# Fitting a minibinder to an ASCH domain

One valine on a strand of the target, a bacterial ASCH domain-containing protein, offers a binder both a backbone to hydrogen-bond with and a nonpolar side chain to lean against. Nearby, a helix presents leucine, tyrosine and glutamate. The starting design is a minibinder of 68 residues. Every structure and every effect on binding described here comes from computation, not from experiment.

Target sequence: MGDEGSDRIEAFVGAARRASGLPIEPYDASAFGNSAAMVDELAALVVAGTKRATAGLLAGYEADGSPLPVAGDWSVVLDGTGQPVAVIRTAQVTVVAFAEVDAAFAWDEGEGDRTLAYWREEHRRFFSRSGQPFDDESPVVCERFEVVYPLPARPKRQAL

Starting binder sequence: MSEYELLPGNRAMVRVPSDAVLPAEMDRVWRELSEANGEPVRITVSRPGPDEPPLLYADLPPDGRVLQ

That valine is the target's Val95. The binder's third strand pairs with the target backbone, Ile43 with target Val95 and Val45 with target Val93, while its first helix lays Leu22, Pro23, Met26, Asp27 and Trp30 against the surrounding surface. All replacements are in the binder, and each mutant is compared with the working design, the best one so far.

## Glutamate 35 to aspartate

What follows from shortening glutamate 35 to aspartate? Predicted affinity stays about the same, and the replacement is not kept. Neither side chain makes lasting contact with the target from this helix position.

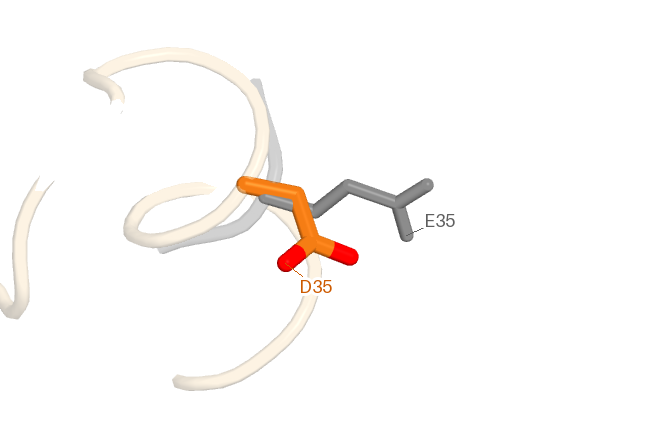
Glutamate 35 to aspartate, old side chain gray and new orange; target residues, blue in close-ups, are too distant to appear here. The close-ups each come from a single predicted structure, whose polar contacts are dashed; the text counts only contacts that most of the models share.

## Aspartate 27 to phenylalanine

How does the helix take a change of aspartate 27 to phenylalanine? The modelled interface deteriorates sharply, so aspartate stays. Asp27 touches target Leu58 and lies near the like charge of Glu62. Phenylalanine removes that repulsion and reaches target Leu58, Ala59 and Pro139, so the contacts alone do not explain the loss. The ring may be too bulky here.

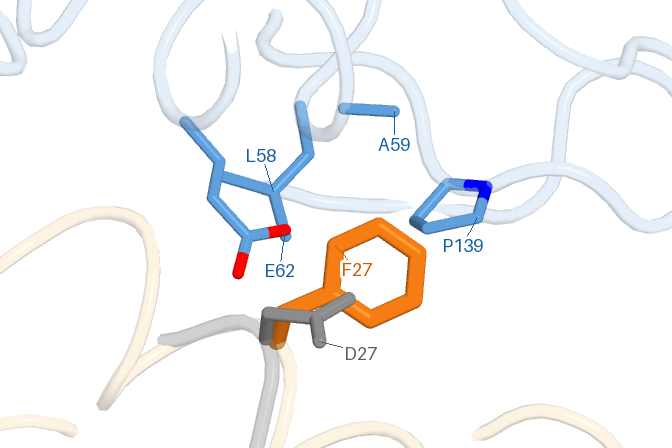
Aspartate 27 to phenylalanine, with target Leu58, Ala59, Glu62 and Pro139.

## Valine 41 to isoleucine

Does enlarging valine 41 to isoleucine matter? It is computed to be about neutral and is set aside. Either loop residue only grazes target Val95 and Val96, although the binder's Pro40 gains a contact with target Glu137.

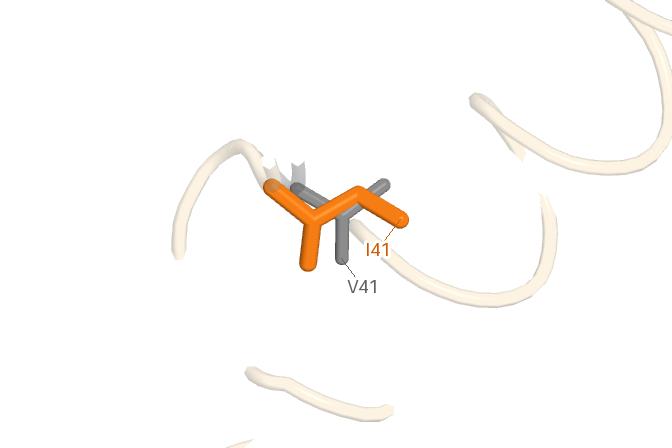
Valine 41 to isoleucine, with no target residue near enough to draw.

## Proline 23 to leucine and tryptophan 30 to phenylalanine

What comes of pairing proline 23 to leucine with tryptophan 30 to phenylalanine? Predicted affinity hardly moves, and the pair is not adopted. Leucine meets target Tyr61, Glu62 and Leu68, as proline does. Phenylalanine keeps tryptophan's target partners Val95, Ala97 and Pro139 and adds Val96. The two helix replacements could each be neutral, or they could cancel.

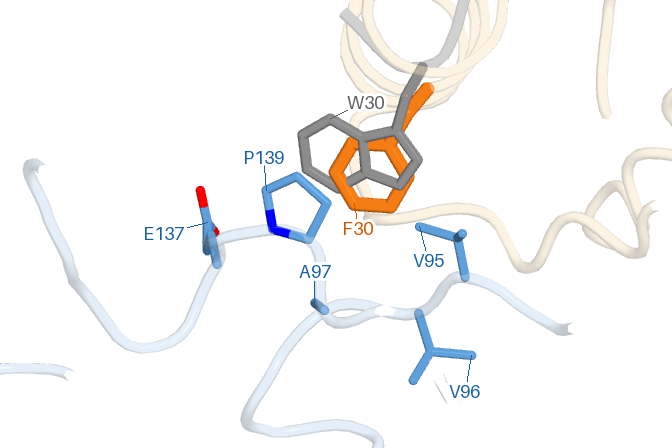
Tryptophan 30 to phenylalanine, with target Val95, Val96, Ala97, Glu137 and Pro139.

## Proline 23 to glycine and arginine 47 to phenylalanine

And proline 23 to glycine with arginine 47 to phenylalanine? This mutant is a far poorer predicted binder and is discarded. It cannot be placed reliably on the target, so its contacts are unknown. Glycine gives up the side chain that meets target Tyr61, Glu62 and Leu68, while phenylalanine cannot form the salt bridge from loop residue Arg47 to target Asp73. Either loss could contribute.

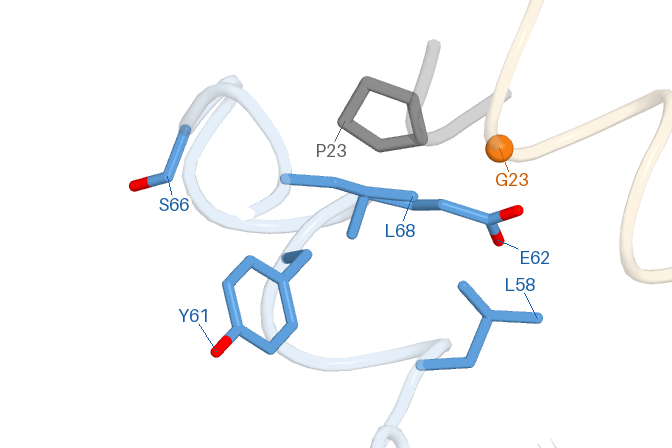
Proline 23 to glycine, with target Leu58, Tyr61, Glu62, Ser66 and Leu68.

## Proline 23 to leucine

What does proline 23 to leucine do alone? The modelled interface improves, and this becomes the working design. Leu23 rests against target Tyr61 and Glu62, though here without proline's contact to Leu68, and binder Pro40 picks up target Glu137. A longer nonpolar side chain plausibly fits the target helix better. The result also suggests that Phe30 offsets this gain in the earlier pair.

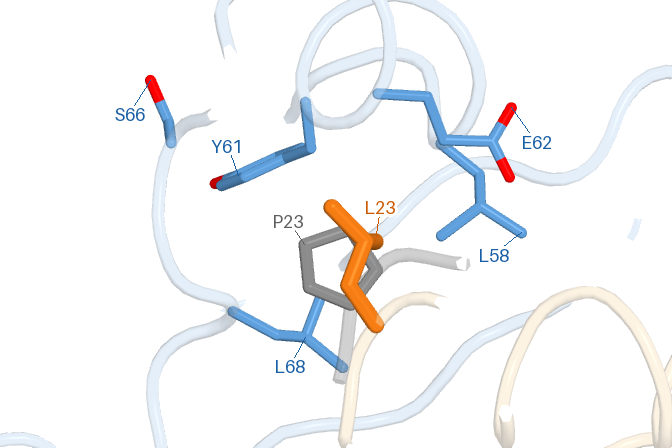
Proline 23 to leucine, with target Leu58, Tyr61, Glu62, Ser66 and Leu68.

## Aspartate 27 to serine

Where does changing aspartate 27 to serine lead? Predicted affinity is essentially level, so Asp27 remains. Serine trades the repulsion with target Glu62 for a hydrogen bond to it. Relieving the like charge is apparently not enough to make a difference.

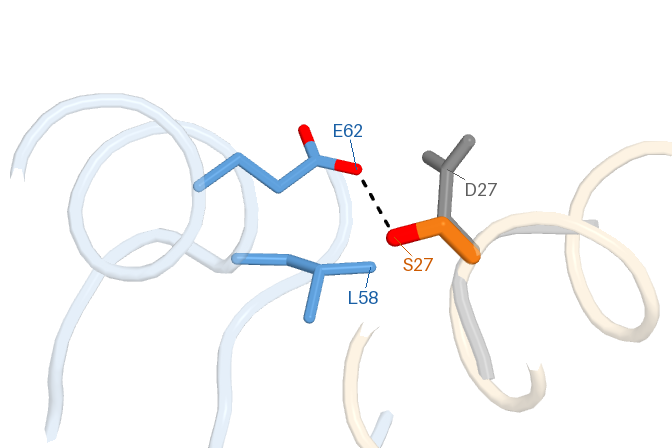
Aspartate 27 to serine, with target Leu58 and Glu62.

## Arginine 42 to asparagine and arginine 47 to alanine

How do arginine 42 to asparagine and arginine 47 to alanine fare together? Predicted affinity is lower, and both loop arginines stay. Asn42 holds target Val96 but loses Thr94, which binder Thr44 now touches. Ala47 keeps target Val70 and adds Ala71. The arginines' length or charge may suit this acidic target, but the effects of the two cannot be separated.

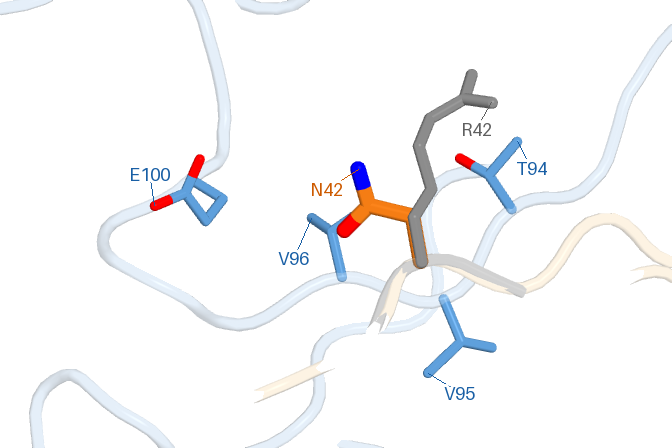
Arginine 42 to asparagine, with target Thr94, Val95, Val96 and Glu100.

## Isoleucine 43 to leucine

What happens on swapping isoleucine 43 to leucine, its isomer? The replacement is computed to be strongly unfavorable and is dropped. The backbone hydrogen bond to target Val95 survives, and binder Thr44 gains target Thr94, so the contacts offer no explanation. Isoleucine branches at its beta carbon, a shape that favors strands, and may hold this segment in place better.

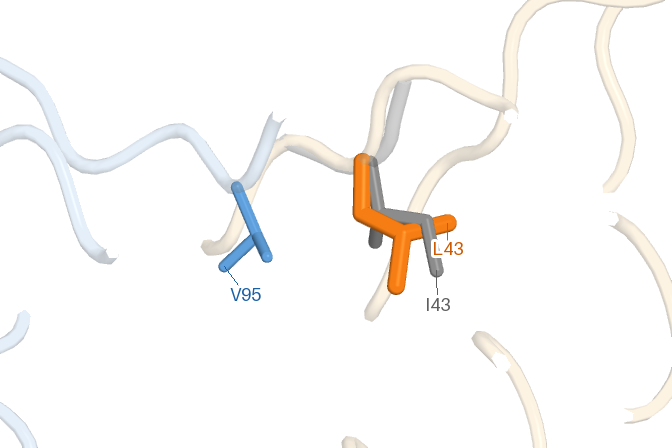
Isoleucine 43 to leucine, with target Val95.

## Valine 45 to phenylalanine

Farther along the strand, what about valine 45 to phenylalanine? Predicted affinity is much lower, and valine stays. Val45 nestles against target Val70 and Val93 and hydrogen-bonds to the Val93 backbone. Phenylalanine keeps both neighbors and adds target Leu68, but loses the hydrogen bond. The larger ring probably pries the strands apart.

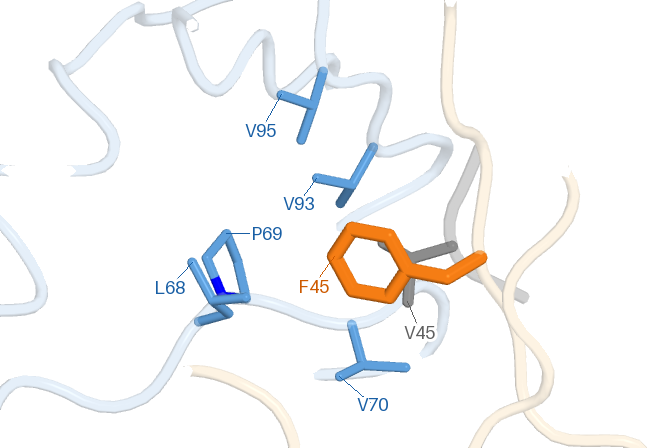
Valine 45 to phenylalanine, with target Leu68, Pro69, Val70, Val93 and Val95.

## Threonine 44 to leucine and valine 45 to phenylalanine

What if threonine 44 to leucine accompanies valine 45 to phenylalanine? The mutant is a much poorer predicted binder than the working design and is rejected. No dependable bound arrangement emerges. Thr44 only brushes target Val93 and Thr94 beforehand, and since Phe45 alone causes a large loss, leucine's part is unclear.

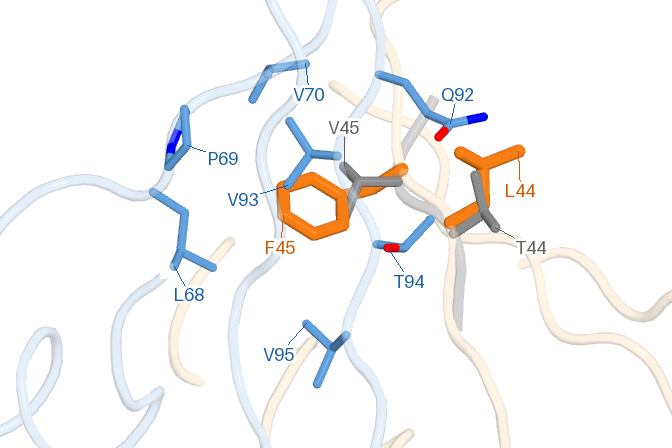
Threonine 44 to leucine and valine 45 to phenylalanine, with target residues including Leu68, Val70, Val93 and Thr94.

## Aspartate 27 to arginine and serine 46 to aspartate

What is the effect of aspartate 27 to arginine with serine 46 to aspartate? Predicted affinity is higher, and both enter the working design. Arg27 turns the repulsion with target Glu62 into a salt bridge and also lies against target Leu58. Strand position 46 merely skims target Val70 before and after. The salt bridge is the likelier cause, although no mutant isolates it.

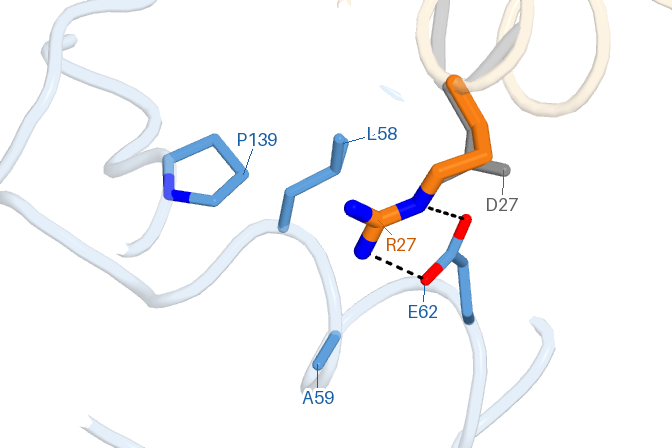
Aspartate 27 to arginine, with target Leu58, Ala59, Glu62 and Pro139.

## Methionine 26 to tyrosine and arginine 27 to tyrosine

How does the helix respond to methionine 26 to tyrosine plus arginine 27 to tyrosine? The modelled interface deteriorates greatly, and neither is kept. Tyr26 retains target Leu58 and Val95, reaches Pro139 and hydrogen-bonds to the Ala97 backbone, but leaves Leu68. Tyr27 abandons target Leu58 and the Glu62 salt bridge for Pro139. Binder Trp30 and Pro40 also lose target Val96 and Glu137, respectively, suggesting that the rings displace the helix.

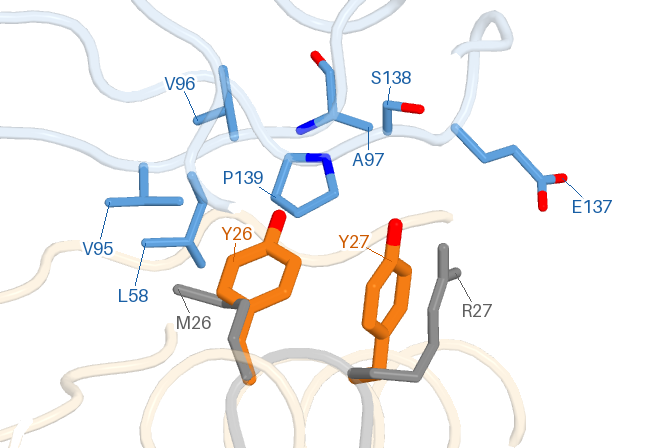
Methionine 26 and arginine 27 to tyrosine, the old binder overlaid on the new pose, with target residues including Leu58, Val95, Ala97 and Pro139.

## Tryptophan 30 to tyrosine and arginine 47 to isoleucine

What results from tryptophan 30 to tyrosine with arginine 47 to isoleucine? The pair is computed to be highly unfavorable and is left behind. Tyr30 keeps target Val95 and Pro139 and hydrogen-bonds to the Glu137 backbone, but loses Val96 and Ala97. Ile47 touches target Val70, as arginine does. Elsewhere, binder Leu23 gains target Leu58, while Pro40 loses target Glu137 and Val45 loses target Val70. Reduced coverage by the smaller ring may matter, though either replacement could be responsible.

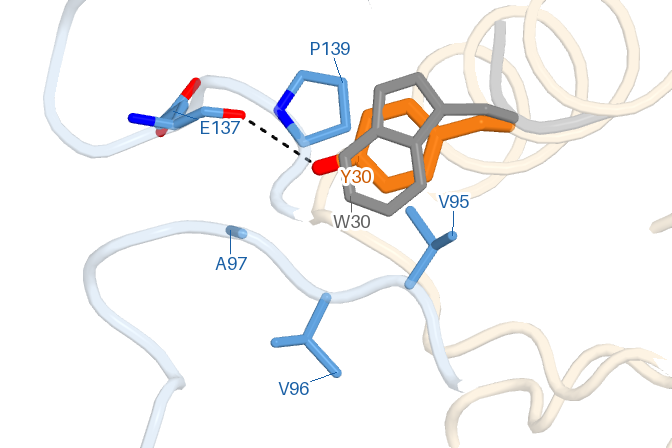
Tryptophan 30 to tyrosine, with target Val95, Val96, Ala97, Glu137 and Pro139.

## Methionine 26 to lysine and aspartate 46 to glutamine

How about methionine 26 to lysine with aspartate 46 to glutamine? Predicted affinity is far lower, so the working design stands. The mutant's position on the target is uncertain. Met26 sits among target Leu58, Leu68 and Val95, whereas Asp46 hardly reaches target Val70. The cost of burying lysine's charge in that nonpolar patch is therefore the more plausible cause.

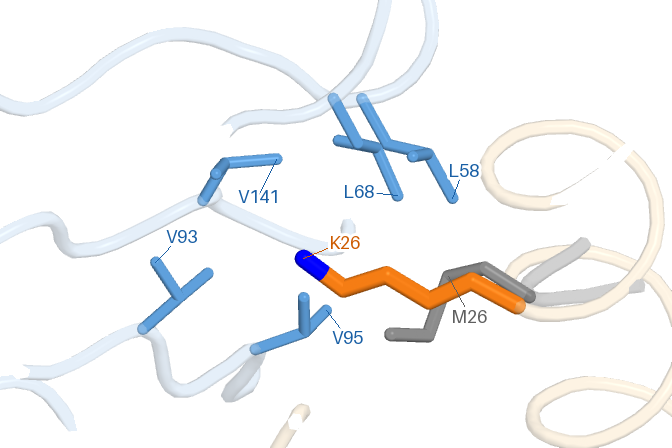
Methionine 26 to lysine, the mutant overlaid on the earlier pose, with target Leu58, Leu68, Val93, Val95 and Val141.

## Valine 41 to isoleucine, revisited

How does valine 41 to isoleucine behave in the present working design? The modelled interface is again about unchanged, and valine remains. Both side chains make only glancing contact with target Val95 and Val96, which seems to leave the extra carbon little to do.

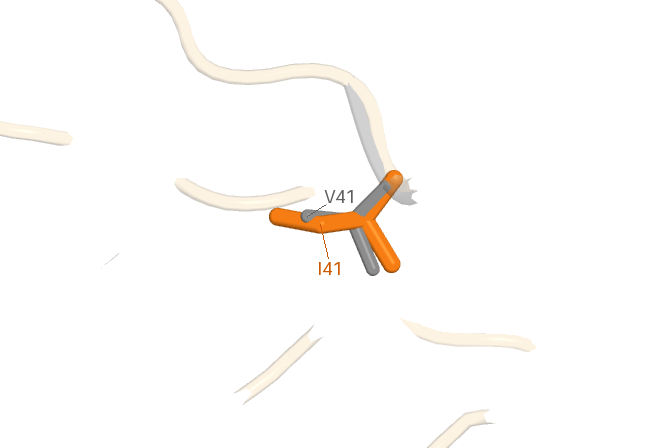
Valine 41 to isoleucine, with no target residue within drawing distance.

## Leucine 22 to methionine and leucine 23 to isoleucine

What do leucine 22 to methionine and leucine 23 to isoleucine bring? The mutant is a poorer predicted binder, and both leucines stay. Met22 keeps target Leu68 and adds Val70. Ile23 meets target Tyr61, Glu62 and Leu68, just as Leu23 now does, but binder Arg27 loses target Leu58. Beta-branched isoleucine may suit the helix less well, though its role is not isolated.

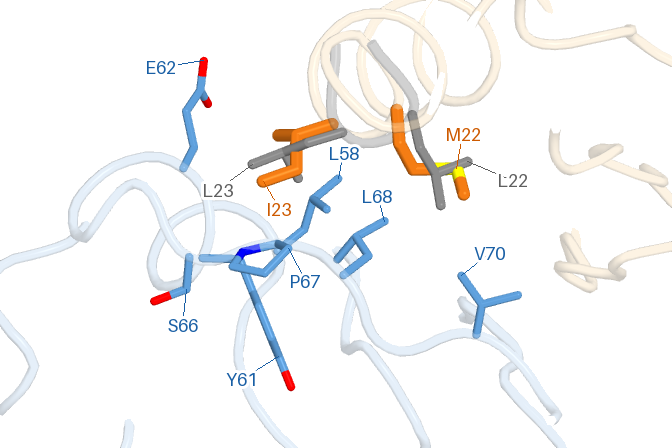
Leucine 22 to methionine and leucine 23 to isoleucine, with target residues including Leu58, Tyr61, Glu62, Leu68 and Val70.

## Serine 34 to threonine

Does changing serine 34 to threonine matter? The modelled interface improves, and Thr34 joins the working design. Neither residue has a persistent target contact from this helix position, so the contacts do not account for the gain.

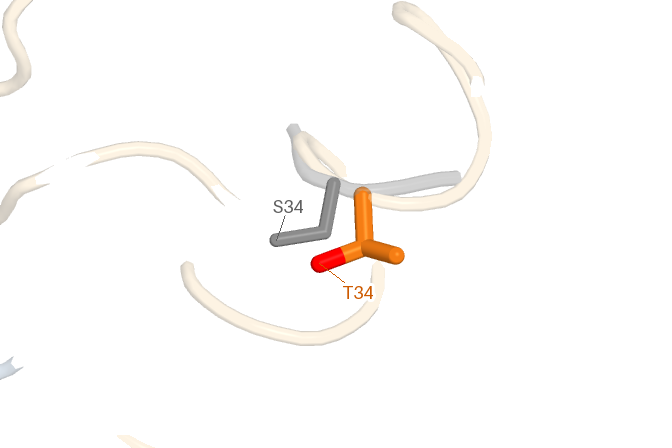
Serine 34 to threonine, with no target residue close enough to show.

## What this target wants from a binder

The best design overall carries proline 23 to leucine, aspartate 27 to arginine, serine 34 to threonine and serine 46 to aspartate. It is a far better predicted binder than the start, and its interface is modelled with confidence.

Final binder sequence: MSEYELLPGNRAMVRVPSDAVLLAEMRRVWRELTEANGEPVRITVDRPGPDEPPLLYADLPPDGRVLQ

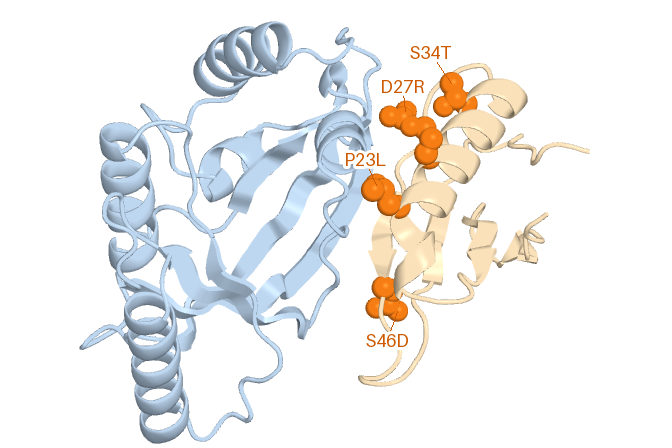
The final complex, target pale blue and binder pale orange, with side chains that differ from the start as orange spheres.

The predictions favor a helix that covers the target's nonpolar surface: Leu22 on target Leu68, Leu23 on target Leu58, Tyr61, Glu62 and Leu68, and a flexible, uncharged Met26 among target Leu58, Leu68 and Val95. They favor the broad ring of Trp30 across target Val95, Val96, Ala97 and Pro139, and probably a long, positive side chain at binder position 27 to pair with target Glu62.

Along the binder's strand, they favor beta-branched Ile43 and compact Val45, with the backbone hydrogen bonds to target Val95 and Val93 intact. The flanking Arg42 and Arg47, on target Val96 and Val70, are best retained, though they are only changed in combinations. Thr34 is favored without any lasting contact.

The predictions argue against leucine at binder position 43 and phenylalanine at 27 or 45. Less certainly, because these come in pairs, they disfavor glycine or isoleucine at 23, lysine or tyrosine at 26, and smaller rings at 30. Across these mutants, preserving the strand pairing and the fit of the helix appears to count for more than reaching additional target residues.